Editing a nanobody against a RelE/ParE family toxin

The target was a type II toxin-antitoxin system RelE/ParE family toxin from Oscillospiraceae.

Target sequence: MVYSVVVTDAAACDLDSILNYLVEQLHTPKAAVDLMTEYNEILDNLERYPYMFEESRISVRRKATYHKFLLGKYVGLYQVDETEKCVTIARIFHGSQNYQKYL

Starting nanobody, numbered sequentially along the chain: QLQLVESGGGLVQPGGSLRLSCEASGFISEDDTVYWYRQAPGKQRELVAFIVDKNLTFYADSVKGRFTISRDNAKNTVYLQMNSLRPEDTAIYYCVTEVEEGGKDQVYWGKGTPVTVSS

Modelled complex:
Amino acid sequence: MVYSVVVTDAAACDLDSILNYLVEQLHTPKAAVDLMTEYNEILDNLERYPYMFEESRISVRRKATYHKFLLGKYVGLYQVDETEKCVTIARIFHGSQNYQKYL
Amino acid sequence: QLQLVESGGGLVQPGGSLRLSCEASGFISEDDTVYWYRQAPGKQRELVAFIVDKNLTFYADSVKGRFTISRDNAKNTVYLQMNSLRPEDTAIYYCVTEVEEGGKDQVYWGKGTPVTVSS
């Protein structure tokens, strides 16, 4: 079974901000290319293996199931809707952030 | 040796459109990244957009929604469609690619194509 993968507006904005930071503040477009490539591979894997990544501790606090993946120094959060067979990328944060306040 | 040739630059009025082409003389893998950079007189060179693989694209904030990068692998060519052009888009535009050769990254630059946006 192949799941659809949907990226929320919030997650798209998160990724865009990260890429802009890498390119325009750090002047490392190679890092942005590598991050985009890794991100695309993760989304492709989630189409077939939505549970391959661990459940986030935030699931307990939110009374909702979130999974997380690592993307360099960043953490992506997603949910799986088994009824609709849909993976939804919720947010992407720097690993040092307290990202529960942005959900 | 890989050579990149840009074309399609010129003089255009504000609000106008131009399509830049970057044609490679050697082989570029579909997996290689192609960048567009620009440099205005007296300014630092800045990244405009890049494309990875067939469809992974990035755009600088200053051009989002106005510029579109695309590639035609059959023609070994990358395009930059520039719409709603503004005077601040005036610059020399460079096509750039990074290719891994023998464990080393090699960067190839085109000679640039000038774009002027002016009444």

All structures and binding outcomes described here were computed rather than measured.

Mutant 1. The binder bearing F50T+F58R+D105E was predicted to engage the target far less tightly than the starting design, which remained the current lead. In that design, binder F50 lay against target A32, V33 and M36, and binder F58 against target L19, N20 and V23, while binder D105 only grazed target K30. The mutant could not be placed reliably on the target. Trading two CDR2 rings for a small polar side chain and a charged one probably uncovered this largely hydrophobic helical surface, although no single edit could be blamed.

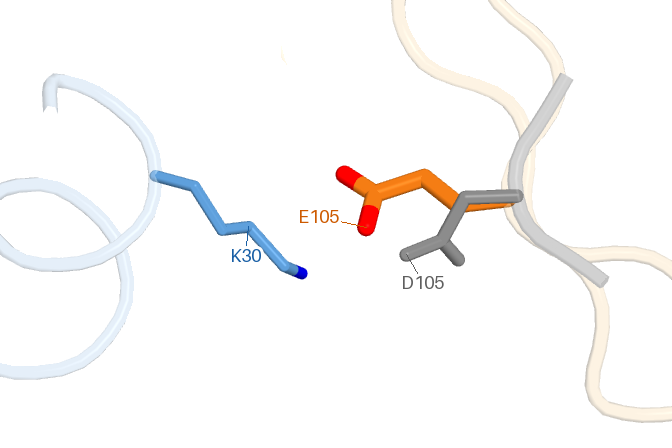
Binder edit D105E near target K30, overlaid on the earlier design's pose, with the old side chain gray, the new one orange and the target blue. The close-ups each come from a single predicted structure, whose polar contacts are dashed; the description keeps to bonds found in a majority of the models.

Mutant 2. The T33I+Y35D+E98Q mutant's predicted affinity sank far below that of the current lead, and it was dropped. Binder T33 and Y35, in CDR1, had both rested on target V33, and binder E98, in CDR3, on target K30. No dependable binding arrangement emerged afterwards. Y35D was a plausible cause, since it replaced a broad ring with a short, charged group that is costly to bury beside valine, but it was not tested alone.

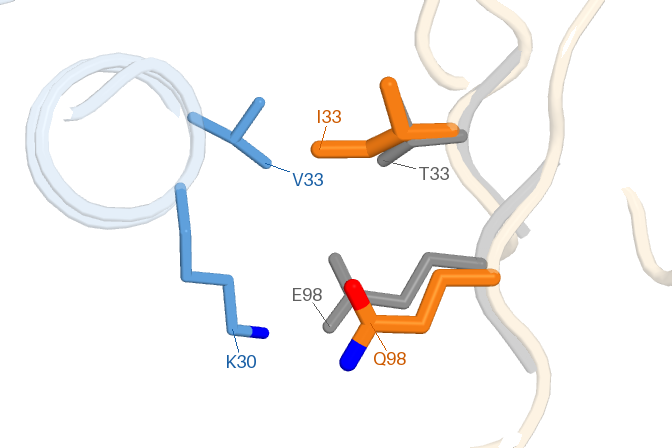
Binder edits E98Q and T33I with target K30 and V33, overlaid on the earlier design's pose.

Mutant 3. When T33A+L56H+F58P was introduced into the current lead, computed binding declined steeply, so the edits were not kept. Binder T33 had met target V33, L56 had met target N40, and F58 had covered target L19, N20 and V23. The mutant's placement was too uncertain to show new contacts. Alanine offers less surface than threonine, and proline both removes the aromatic ring and restricts the backbone, so lost packing and a distorted CDR2 may each have contributed.

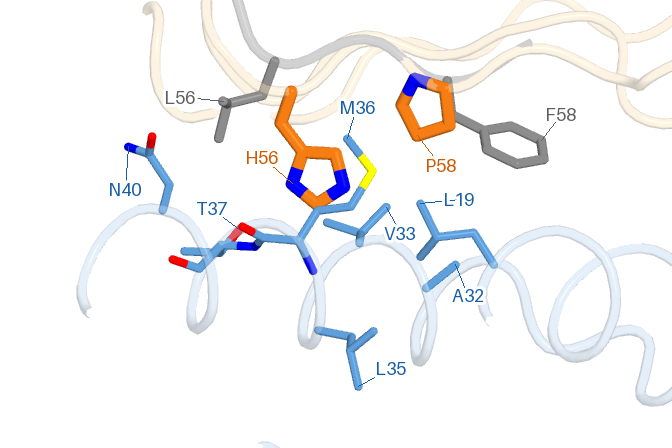
Binder edits F58P and L56H with target residues including L19, M36 and N40, overlaid on the earlier design's pose.

Mutant 4. With T33W+F58S+D105E in the binder, the complex was expected to be far less stable, and the current lead stood. Again the binder could not be positioned with confidence. Tryptophan may have been too bulky where binder T33 met target V33, and serine too small to cover target L19 and V23 as F58 had. Binder D105, which only skimmed target K30, seemed a less likely cause.

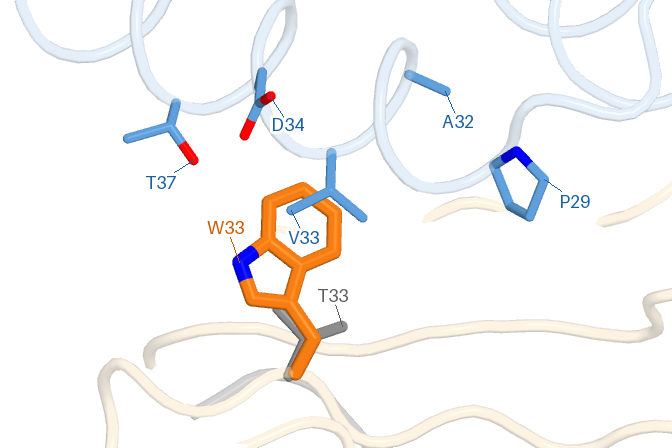
Binder edit T33W with target P29, A32, V33, D34 and T37, overlaid on the earlier design's pose.

Mutant 5. What F58W did was boost predicted binding, and this mutant became the current lead. Like the phenylalanine, binder W58 lay against target L19 and V23, but its contact with target N20 became a hydrogen bond. Tryptophan combines a large nonpolar face with an NH donor, which probably suited a patch where hydrophobic side chains border an amide. Because the edit came alone, the gain could be assigned to it.

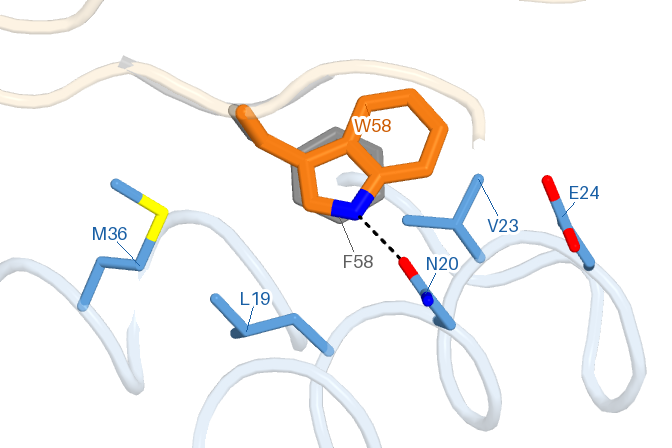
Binder edit F58W with target L19, N20, V23, E24 and M36.

Mutant 6. Once V107Y was made, the binder was predicted to grip the target about as tightly as the current lead did, so the edit was not carried forward. Binder V107, in CDR3, had made no consistent contact. The tyrosine just reached target K30, and binder E98 gained a salt bridge to that lysine. Salt bridges compete with solvation by water, which may explain why the added contact brought no clear benefit.

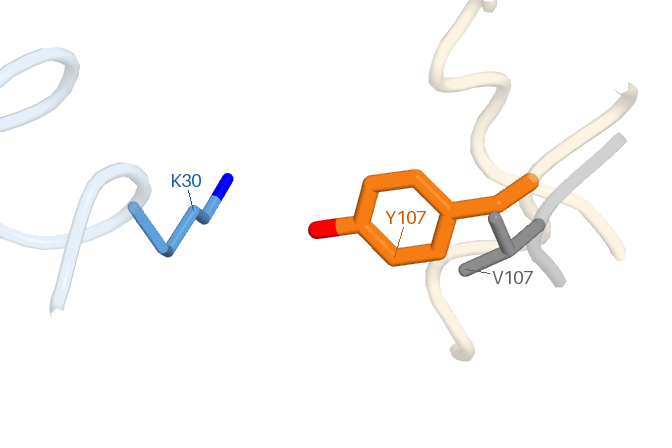
Binder edit V107Y beside target K30.

Mutant 7. The binder bearing I28T+T33V+V52I was modelled as engaging the target more tightly, and it became the current lead, retaining W58. Binder position 28 had no lasting contact before or after, while binder positions 33 and 52 both stayed against target V33. T33V exchanges a hydroxyl for a methyl with little change of shape, and V52I adds one carbon. A snugger, less polar fit around the target valine was a reasonable explanation, though the edits' shares could not be separated.

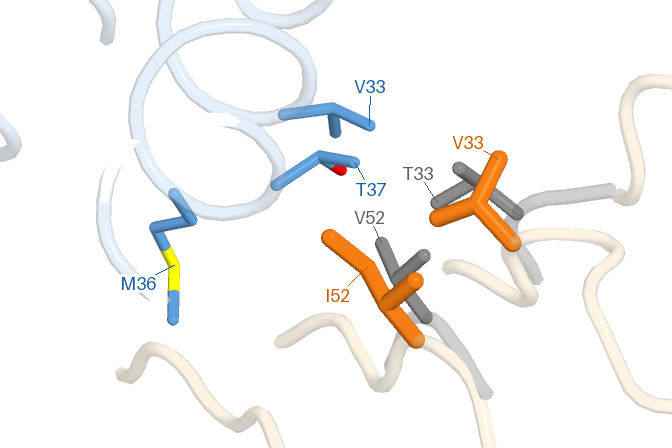
Binder edits V52I and T33V with target V33, M36 and T37.

Mutant 8. The I52T+L56I+Y59T mutant's computed affinity fell far below the current lead's, and it was discarded. Binder I52 had pressed against target V33 and L56 against target N40, while Y59 had only brushed target N20. No trustworthy pose was found for the mutant. Threonine at 52 would put a smaller, more polar group by the target valine, a likely penalty, but new branching close to the backbone at 56 and 59 could also have mattered.

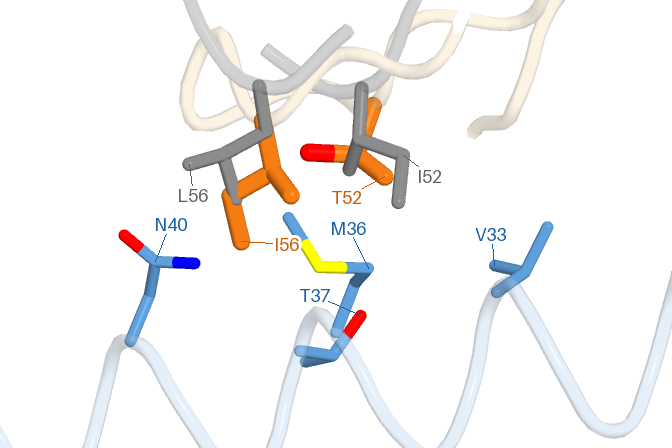
Binder edits L56I and I52T with target V33, M36, T37 and N40.

Mutant 9. When T57A+E98N+E100P was introduced, predicted binding held steady, and the current lead was unchanged. Binder position 57 kept its faint contact with target M36, position 98 lost what was by then a light touch on target K30, and position 100 had no steady contact in either form. These positions probably tolerated change because they contributed little to the interface in this design.

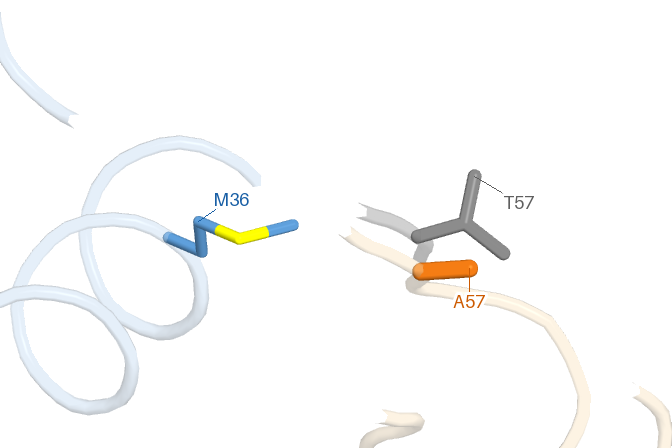
Binder edit T57A beside target M36.

Mutant 10. After the binder acquired Y35T, the complex was predicted to be far less stable, and the edit was rejected. Binder Y35 had sat firmly against target V33, whereas threonine scarcely reached it. Other contacts shifted too: binder I52 left target V33 for M36 and T37, binder F50 lost target A32, and binder L47 gained target P29. Binder D61 also ceased to lie near the like-charged target D16, but neither this nor the new contacts compensated. The single edit suggested that the ring at 35 both covered target V33 and helped to seat the surrounding interface.

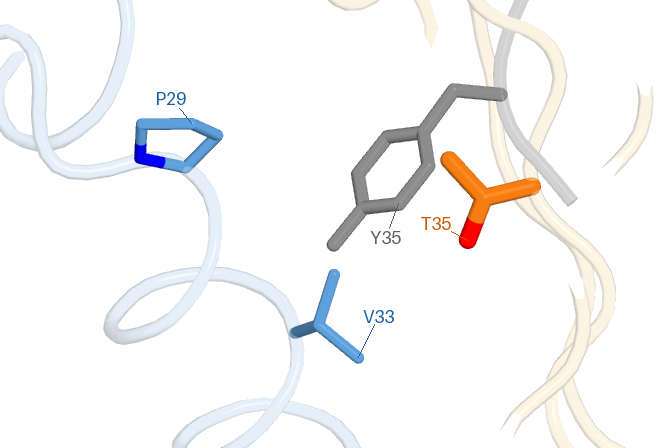
Binder edit Y35T with target P29 and V33.

Mutant 11. The effect of D53K+Q106R+V107Y was to strengthen predicted binding, and all three edits passed into the current lead. Binder positions 53 and 106 made no persistent contact before or after. Binder Y107 lightly touched target K30, and binder E98 gained a salt bridge to it. The same contacts had appeared without benefit in mutant 6, so they did not explain this result by themselves. The added positive charge may have helped, or Y107 may have acted differently alongside the other accumulated edits.

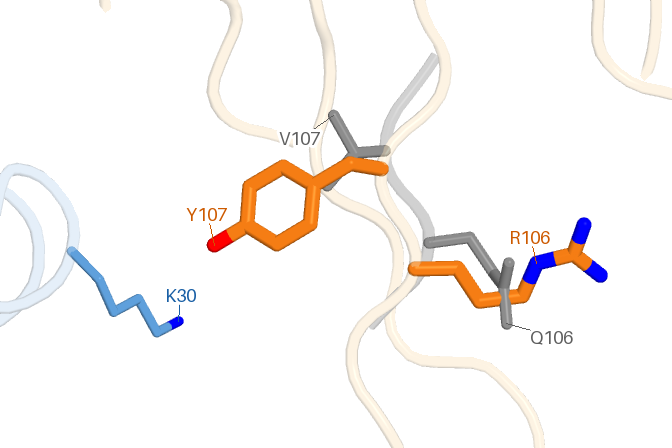
Binder edits V107Y and Q106R with target K30.

Mutant 12. Once Y35W+W58I+Y59H was made, the binder was expected to hold the target far more loosely than the current lead, which stayed in place. No reliable pose remained to inspect. Isoleucine at binder position 58 lacks both the broad face that had covered target L19 and V23 and a side-chain donor for target N20. Tryptophan at 35 may also have crowded target V33, while Y59 had only a marginal contact with target N20 to lose.

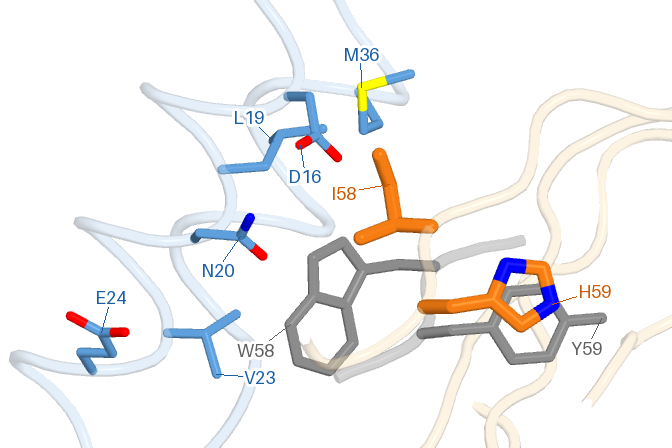
Binder edits W58I and Y59H with target residues including D16, L19, N20 and V23.

Mutant 13. The binder bearing L56T was predicted to engage the target less tightly than the current lead, so leucine stayed. Binder L56 had rested against target N40, whereas threonine hydrogen-bonded to N40 and lay against target M36. These apparently useful contacts did not account for the decline. Perhaps the hydrogen bond merely replaced bonds to water and failed to repay the loss of leucine's nonpolar surface.

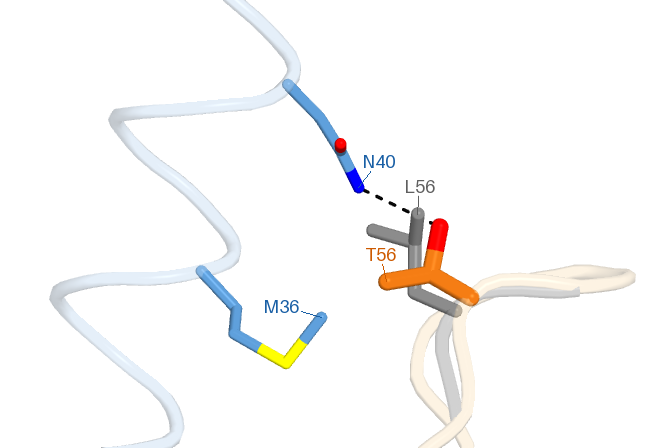
Binder edit L56T with target M36 and N40.

Mutant 14. The V33L+I52V+Y59R mutant's modelled affinity dropped below the current lead's, and it was set aside. Binder L33 and V52 still met target V33, and R59 grazed target N20 as the tyrosine had. Elsewhere, binder L56 gained contact with target M36 and binder L47 lost target V23. Reshaping the pair around the target valine, partly undoing mutant 7, may have altered how the binder sat, though an effect of the arginine could not be excluded.

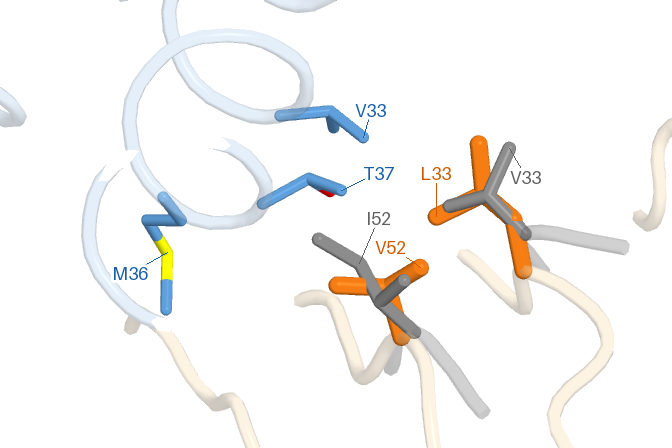
Binder edits I52V and V33L with target V33, M36 and T37.

Mutant 15. When Y35F+F50Y+T57S was introduced into the current lead, predicted binding declined sharply, and the edits were left behind. The mutant had no well-defined placement despite its conservative substitutions. F50Y added a hydroxyl to a ring facing the nonpolar target A32, V33 and M36, where it may have lacked room or a partner. Y35F removed a hydroxyl from the ring beside target V33, and T57S trimmed a residue that scarcely met target M36. Either aromatic edit, or the combination, could have been responsible.

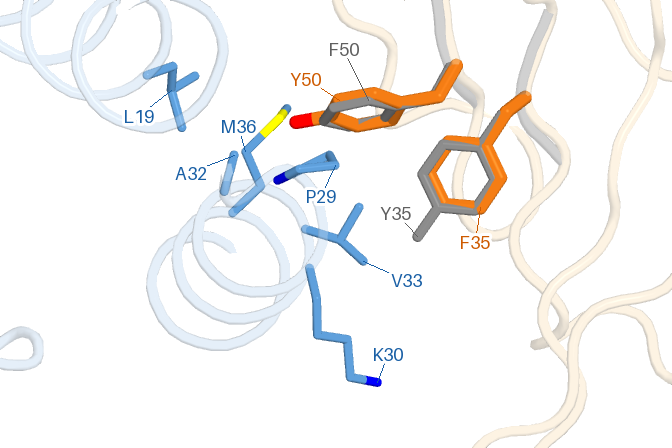
Binder edits F50Y and Y35F with target residues including A32, V33 and M36, overlaid on the earlier design's pose.

Mutant 16. With K54G+T57A+E100P, the complex was computed to be about as stable as before, and the current lead was retained. Binder G54 came just within reach of target N40, where K54 had made no steady contact; A57 still skimmed target M36, and position 100 remained uninvolved. Binder K53 gained a backbone hydrogen bond to target N40, while binder I52 moved from target V33 to M36 and T37. The gains and the loss may have cancelled, and as in mutant 9, T57A and E100P appeared to be tolerated.

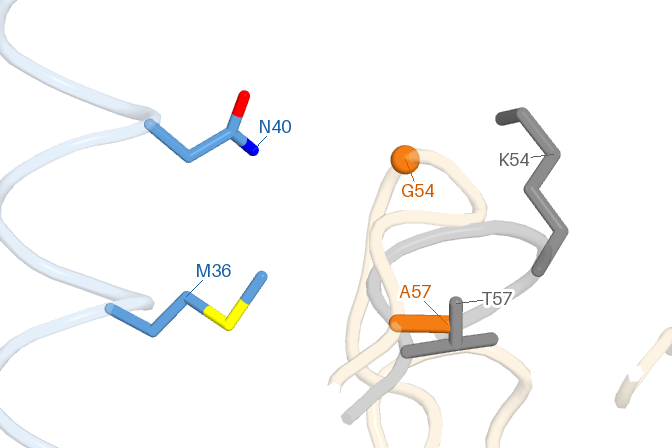
Binder edits T57A and K54G with target M36 and N40.

The best design overall was mutant 11, carrying I28T+T33V+V52I+D53K+F58W+Q106R+V107Y. It was predicted to bind far better than the starting design, with moderate confidence in its modelled interface.

Final sequence: QLQLVESGGGLVQPGGSLRLSCEASGFTSEDDVVYWYRQAPGKQRELVAFIIKKNLTWYADSVKGRFTISRDNAKNTVYLQMNSLRPEDTAIYYCVTEVEEGGKDRYYWGKGTPVTVSS

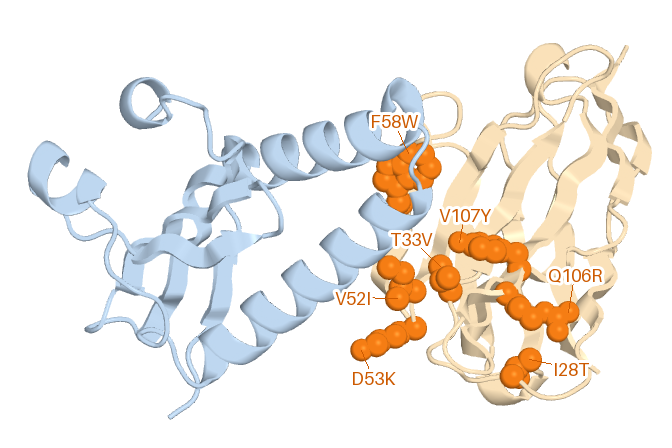
The final complex, with the target pale blue, the binder pale orange and the side chains that differ from the start as orange spheres.

The predictions favored a binder that covered the target's hydrophobic helical surface with aromatic rings: binder Y35 on target V33, F50 on target A32, V33 and M36, and W58 on target L19 and V23 with a hydrogen bond to N20. Around these they favored aliphatic side chains, with binder V33 and I52 together against target V33 and L56 against target N40, while the unedited L47 met target V23.

Charged residues completed the final interface. Binder E98 and D105 paired with target K30, binder K64 paired with target D16, and binder D61 hydrogen-bonded to target N20 despite lying near the acidic target D16 and E24. None was edited alone, and E98 was replaced in one combination without predicted cost. Binder K53, R106 and Y107 were favored as a group, for uncertain reasons.

The predictions argued most directly against shrinking binder Y35 or L56 to threonine. They also disfavored every combination that removed the aromatic ring at binder position 58 or made position 50 or 52 more polar.